Minibinder design against a Dabb family protein from Cylindrospermum sp. FACHB-282

Target sequence: MPQVQHVVLLSFKEEVTTEQITYLFGLLAELQQLIPGITHFSGGPNSSPEGLNQGYTHGFLMTFVSVEARDVYLPHPEHERVKAELNPCIEAVLVFDFDFKS

Starting binder sequence: QSERDIVRAFDRLAEVIENGEDYDEAEDELMYAILDFLEQNPEEINSPYIRQVIRILIRFMERRAERQQQ

This is the structural model for those sequences.
């Protein structure tokens, strides 16, 4: 069964502070303990020097054990609870998922 | 409290997926919870959240149909 990489790029509204962003990424990381099927989370600010980030300032990677685990995550109430705090802070978001075998 | 039934159905489905159990009963429970919710809240058919939930249910049902053809 292939796993899923869930790639999310973000930019934040001008008034959002670094401390708020750190807090929000902490909430996302905690989902690993709250929602079954998440095997990895990492994220942070863009560190690429190439200038190809298209305005996105941050990103995270979340790995799911399967397509079904990713599908259940999307509407999961714990994920929705985090989105309620995250979404008002977001200026733009790009989501890109792909399957993989390890 | 029909919205809570959708939440409960997702929690059960997540649990059976993680455990590698048969999904059919949890999928049926999710379908009935969604239908019951929409019967009581017909305007919610336009909600982005409910549309996402429906798309996910459809994906589960498509995979179920594929499993049953083997």
């Amino acid at each position: 069964m292939p796993q899923v990489q869930h790639v999310v790029l973000l930019s934040f509204k001008e008034e959002v502070t670094t401390e708020q962003i750190t807090y929000l990424f902490g909430l996302l990381a905690e989902l690993q303990q709250l929602i079954p099927g998440i095997t990895h989370f990492s994220g942070g600010p863009n560190s690429s020097p190439e200038g190809l980030n298209q305005g996105y300032t941050h990103g995270f990677l979340m790995t799911f054990v399967s397509v079904e685990a990713r599908d259940v995550y999307l509407p999961h109430p714990e994920h929705e609870r985090v989105k309620a705090e995250l979404n008002p802070c977001i200026e733009a978001v790009l989501v890109f998922d792909f399957d993989f075998k390890s | 409290q029909s919205e809570r039934d959708i939440v409960r159905a997702f929690d059960r489905l997540a649990e059976v997926i993680e455990n590698g159990e048969d999904y059919d009963e949890a999928e049926d429970e999710l379908m009935y919870a969604i239908l019951d919710f929409l019967e009581q809240n017909p305007e919610e058919i336009n909600s982005p959240y409910i549309r996402q939930v429906i798309r996910i249910l459809i994906r589960f049902m498509e995979r179920r149909a594929e499993r049953q053809q083997q």

All structures and binding effects described here are model predictions, not experimental findings.

1. With F10I, the binder is expected to bind much more tightly than the starting design. In helix 1 of the binder, F10 packs against target V72 and P75, whereas I10 lies against P75 and H76. Binder V53 also comes into contact with target P75. The smaller, branched side chain may let the helices settle closer around this proline. The mutant becomes the best design so far.

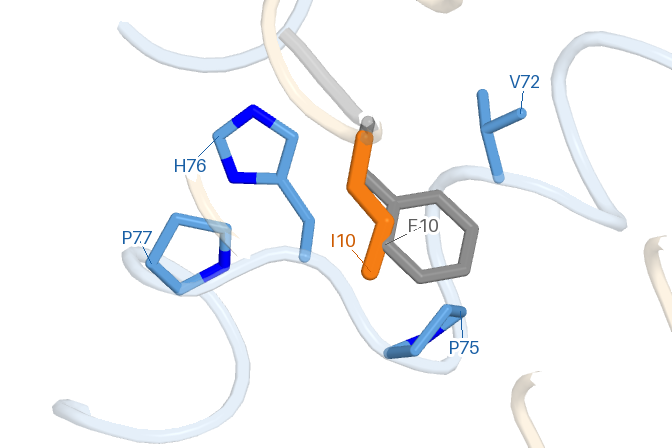
F10I near target V72, P75, H76 and P77, with the old side chain in gray, the new one in orange and target residues in blue. Throughout, dashed lines are the polar contacts of just the one model drawn; the text goes by what most predictions agree on, which may be fewer bonds.

2. The V7A and I10M mutant is predicted to lose strength against the best design so far. Binder A7 still touches target P77, and M10 spreads across target V72, P75, H76 and P77, while binder A14 loses V72. Flexible methionine may fit less snugly despite its reach, or alanine may cover P77 too thinly. Neither replacement is kept.

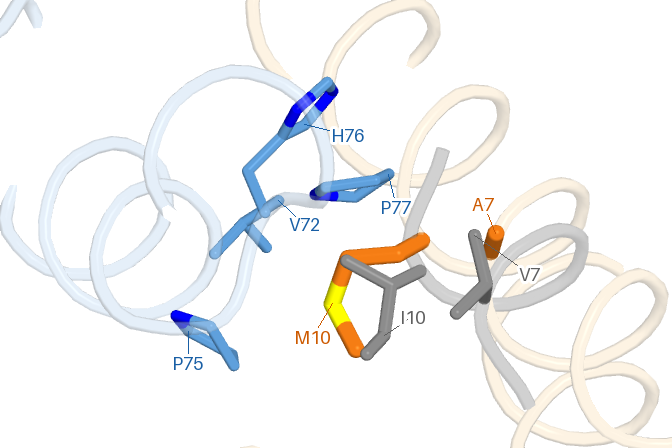
I10M and V7A near target V72, P75, H76 and P77.

3. Predicted affinity for the D11Y mutant goes up. Binder D11 hydrogen-bonds to target H76, whereas Y11 packs along H76, P77 and E78 and hydrogen-bonds to E78. Binder I10 gains target P77, and binder E18 loses a hydrogen bond to the backbone of target G37. The benefit could come from the ring or from removing a negative charge near target E78. D11Y is carried forward.

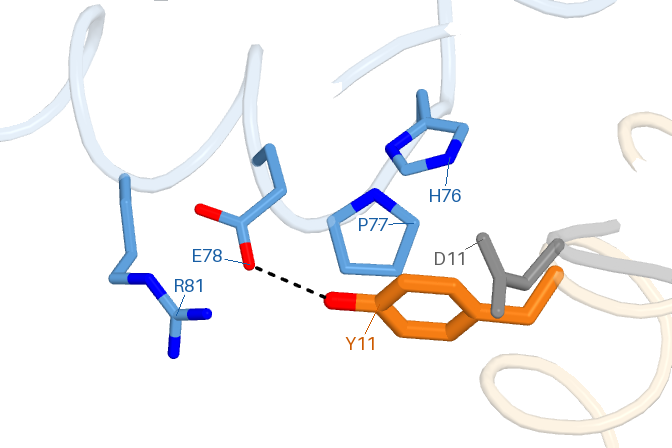
D11Y near target H76, P77, E78 and R81.

4. When E18A and Y49W are introduced, the modelled complex is tighter. Binder A18 rests on target P36, as the glutamate did. In binder helix 4, W49 retains the tyrosine's hydrogen bond to the backbone of target P75 and its packing on P75 and E80, and binder Q52 gains P75. The broader ring may cover this patch better, but the contacts change little and the two effects cannot be separated. Both replacements are kept.

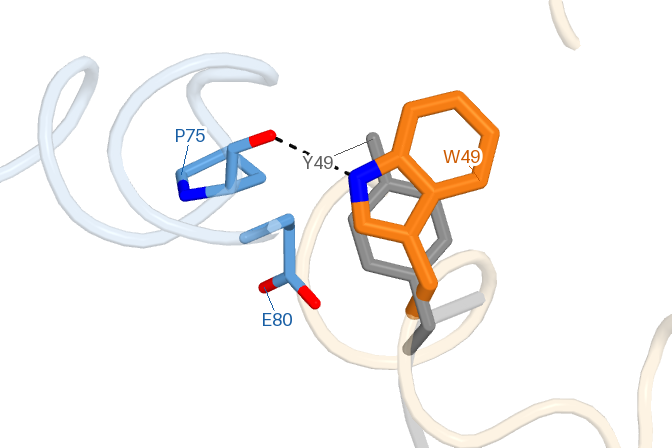
Y49W near target P75 and E80.

5. The predicted grip of the A14Y and R59W mutant loosens sharply, and no reliable bound structure emerges. In the best design so far, binder A14 sits against target P36 and V72, where a tyrosine may lack room. Binder R59 lies near the like charge of target R70 but makes a salt bridge to D71, which tryptophan cannot do. Either replacement could be responsible, and both are dropped.

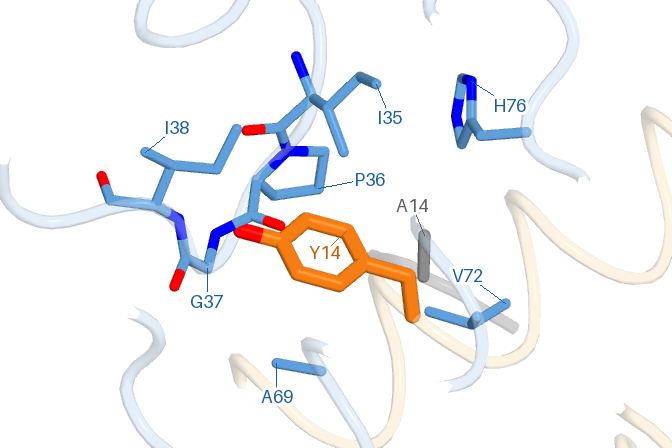
A14Y, overlaid on the earlier pose, near target P36, V72 and surrounding residues.

6. With V7E, I17V and Q52S, the binder is expected to bind more tightly. Binder E7 stays on target P77, V17 keeps target E68 and A69 but gives up V72, and S52 only grazes target L74 and P75, where glutamine packed. Meanwhile binder F60 shifts from target D71 to V72. Shorter side chains may allow this repacking, though no single replacement can be credited. All three enter the best design so far.

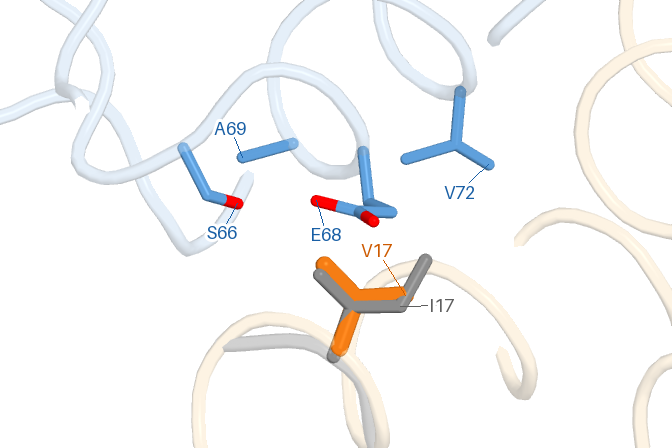
I17V near target S66, E68, A69 and V72.

7. The interaction made by the F60L mutant is computed to lose strength. In binder helix 4, F60 lies across target E68 and V72, but leucine reaches only E68. Binder A14 also loses V72. The aromatic ring probably fills this space in a way that leucine cannot, and F60 stays.

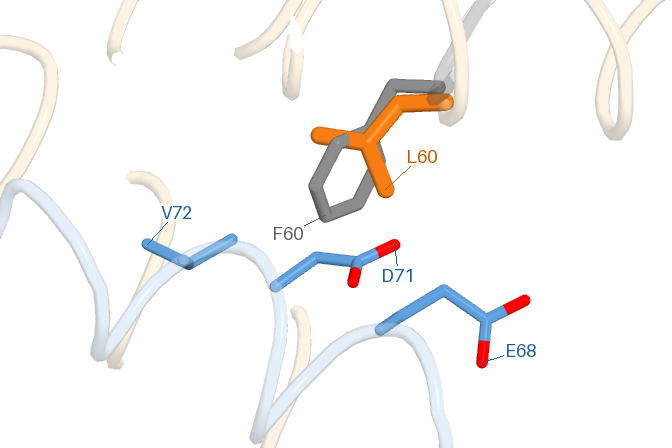
F60L near target E68, D71 and V72.

8. Predicted affinity for the R12D mutant stays about the same. Neither residue at this position in binder helix 1 makes lasting contact with the target, which probably explains why reversing the charge matters so little. The replacement is not kept.

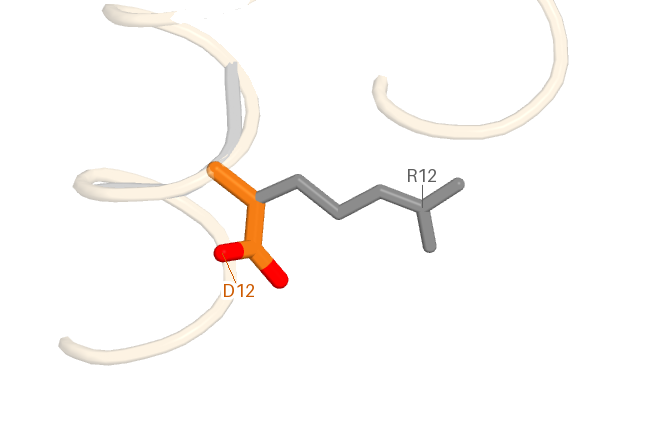
R12D, with no target residue close enough to draw.

9. When A14S and R63L are introduced, the modelled complex is weaker. Binder S14 retains the contacts with target P36 and V72, but puts a hydroxyl against nonpolar side chains. Binder L63 still touches target E68 but loses the arginine's salt bridges to E68 and D71, and binder F60 loses target V72. The missing charge pairs are a plausible cause, though serine may contribute. Both replacements are dropped.

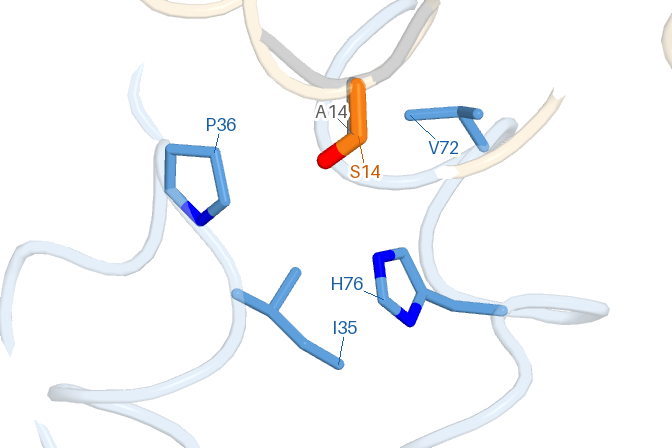
A14S near target I35, P36, V72 and H76.

10. The predicted grip of the D36S mutant neither tightens nor loosens appreciably. Position 36 in binder helix 2 has no persistent target contact as either aspartate or serine. The best design so far is unchanged.

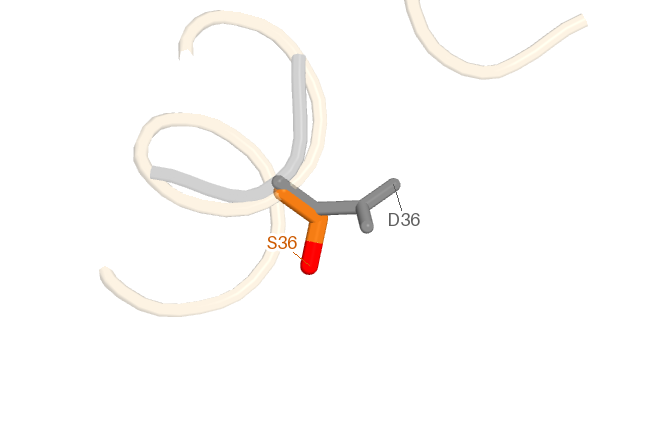
D36S, with no target residue close enough to draw.

11. With I56L and R63Y, the binder is expected to bind far less tightly, and its placement on the target becomes uncertain. Binder I56 normally packs between target D71 and P75, and leucine's different branching may fit poorly there. Tyrosine at binder position 63 also removes the positive charge that pairs with target E68 and D71. The two effects are not separated, and neither replacement is kept.

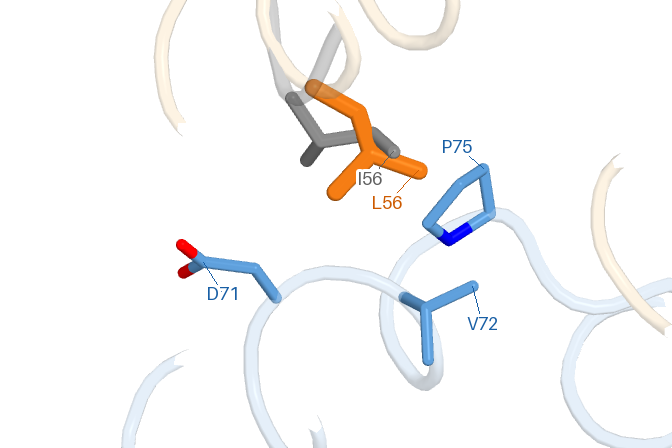
I56L, overlaid on the earlier pose, near target D71, V72 and P75.

12. The N46R mutant is predicted to roughly keep the strength of the best design so far. Asparagine at this position in binder helix 3 has no stable target contact, and the longer arginine finds none either. N46 stays.

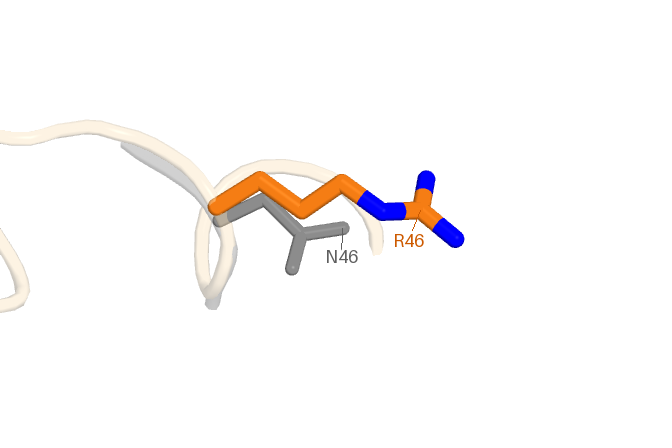
N46R, with no target residue close enough to draw.

13. Predicted affinity for the E7P, Y11F and V17F mutant goes down steeply. Binder P7 hardly reaches target P77, and proline may distort helix 1. Binder F11 still packs on target H76, P77 and E78 but lacks the tyrosine's hydrogen bonds to E78 and R81. The bulky binder F17 trades target A69 for V72, and binder Y23 loses target E68, which suggests crowding. The loss cannot be assigned to one replacement, and all are dropped.

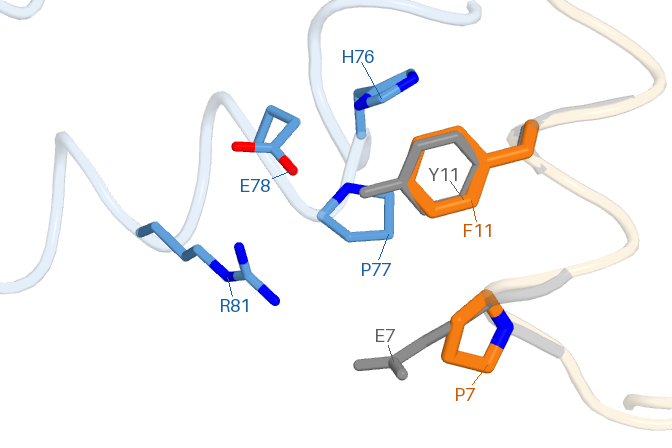
Y11F and E7P near target H76, P77, E78 and R81.

14. When A26P and I56L are introduced, the modelled complex is much weaker, with no dependable binding arrangement. Binder A26 has no regular target contact, but proline there could disrupt helix 2. Leucine again replaces the binder isoleucine that packs on target D71 and P75. Its presence here and in mutant 11 casts suspicion on I56L, although it is never tested alone. Neither replacement is kept.

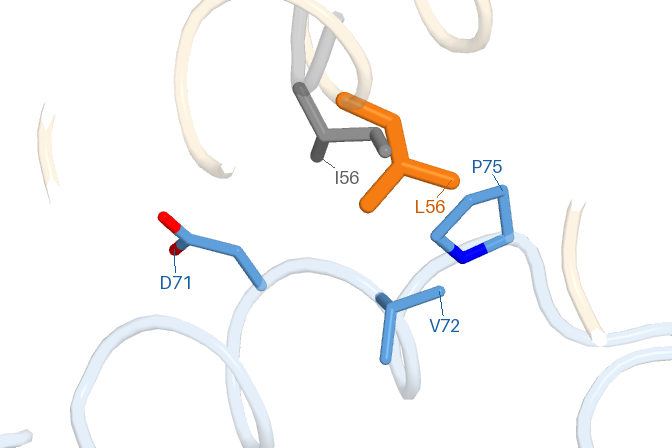
I56L, overlaid on the earlier pose, near target D71, V72 and P75.

15. The predicted grip of the Y11T mutant is about unchanged. Binder T11 only brushes target H76 and P77 and loses the hydrogen bonds to E78 and R81, while binder I10 regains target P75. The tyrosine's contacts thus appear dispensable, and the gain in mutant 3 may owe more to removing aspartate. Y11 stays.

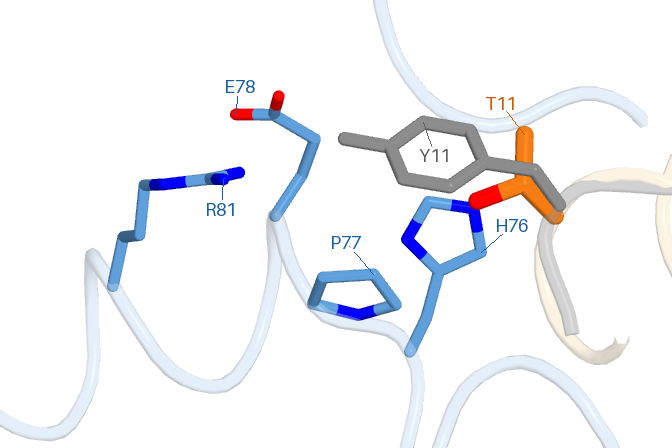
Y11T near target H76, P77, E78 and R81.

16. With E7R, the binder is expected to bind about as tightly. Both binder residues pack on target P77, probably through the nonpolar part of the side chain, so the sign of the charge seems unimportant. E7 stays.

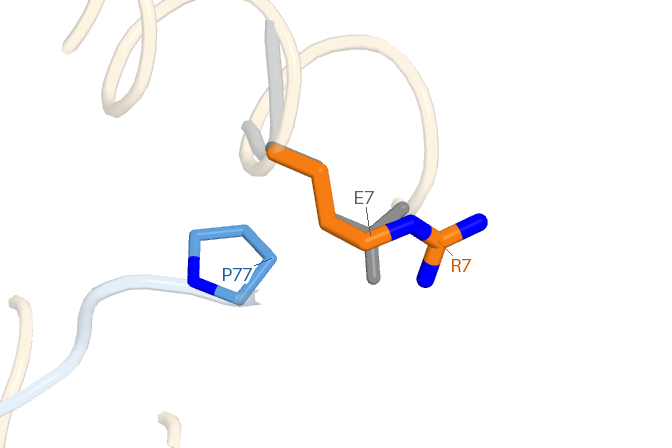
E7R near target P77.

17. The interaction made by the F60M mutant is computed to lose strength. Binder M60 touches target E68 and V72, as phenylalanine does, but binder A14 loses V72, just as it does with F60L. Together the two mutants suggest that the flat, rigid ring supports packing around target V72 better than an aliphatic chain. F60 stays.

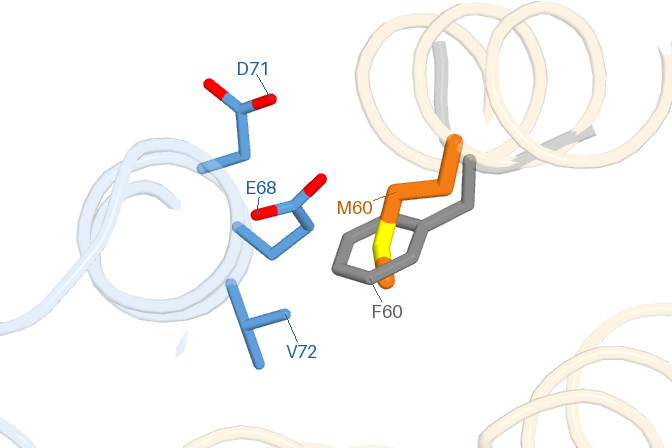
F60M near target E68, D71 and V72.

18. Predicted affinity for the I10K, V17I and R63Q mutant falls a long way, and the model cannot place the binder with confidence. Lysine puts a charge where binder I10 packs on target H76 and P77, and glutamine cannot replace the salt bridges from binder R63 to target E68 and D71. Isoleucine at binder position 17, beside target E68 and A69, is present in earlier best designs and seems the least likely cause. None is kept.

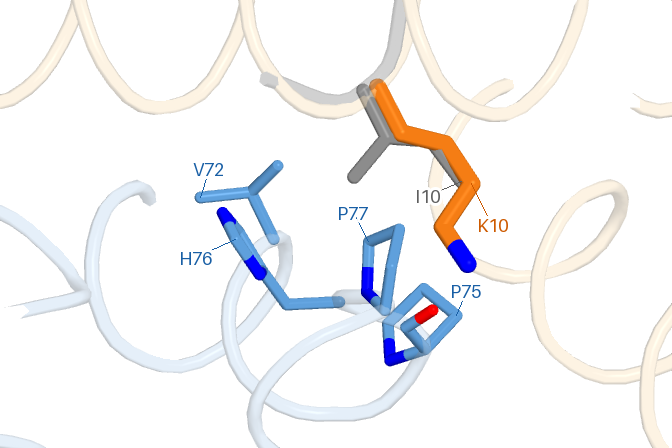
I10K, overlaid on the earlier pose, near target V72, P75, H76 and P77.

19. When E15Y and R63L are introduced, the modelled complex is far weaker and has no well-defined structure. Binder E15 normally lies against target P36, and L63 again removes the charge that pairs with target E68 and D71. Mutant 9 still docks with R63L, so the tyrosine may add a penalty of its own. Both replacements are dropped.

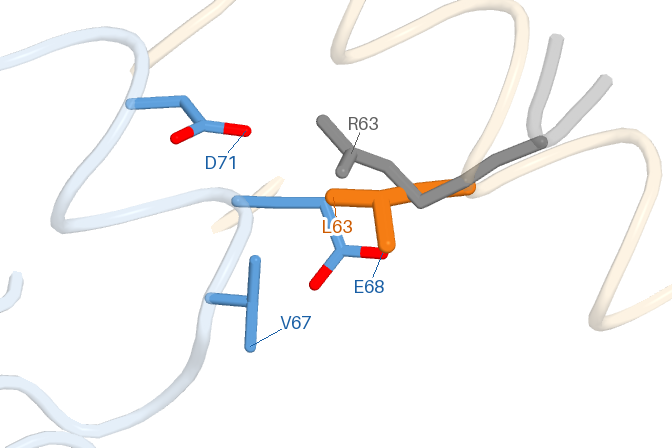
R63L, overlaid on the earlier pose, near target V67, E68 and D71.

The best design overall is mutant 6, which carries V7E, F10I, D11Y, I17V, E18A, Y49W and Q52S. It is predicted to bind much more tightly than the starting design, through a confidently modelled interface.

Final binder sequence: QSERDIERAIYRLAEVVANGEDYDEAEDELMYAILDFLEQNPEEINSPWIRSVIRILIRFMERRAERQQQ

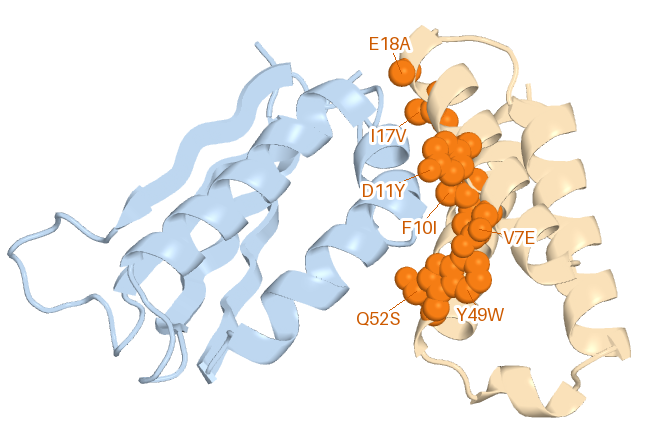
The final complex, with the target in pale blue, the binder in pale orange and side chains that differ from the start as orange spheres.

The predictions favor a binder whose helices 1 and 4 pack closely over target E68 to E78 and nearby P36. Around target P75, H76 and P77, they favor branched nonpolar residues: isoleucine at binder position 10, the largest single gain, together with V53 and I56. Binder W49 adds a ring that hydrogen-bonds to the backbone of target P75. Target V72 is best met by phenylalanine at binder position 60, alongside L13 and a small A14, with compact V17 against target E68 and A69. The acidic target residues E68 and D71 appear to want the arginines at binder positions 59 and 63. Every mutant lacking one of them fares worse, though always with other replacements present.

Binder position 11 does about as well with threonine as with tyrosine, while aspartate is disfavored. Position 7 accepts either charge, and positions 12, 36 and 46 tolerate the replacements tried. The predictions argue most directly against leucine or methionine at binder position 60 and phenylalanine at 10. Less certainly, since the evidence comes from combined replacements, they discourage large rings at 14, 15 and 17, methionine or lysine at 10, leucine at 56 and proline within the helices.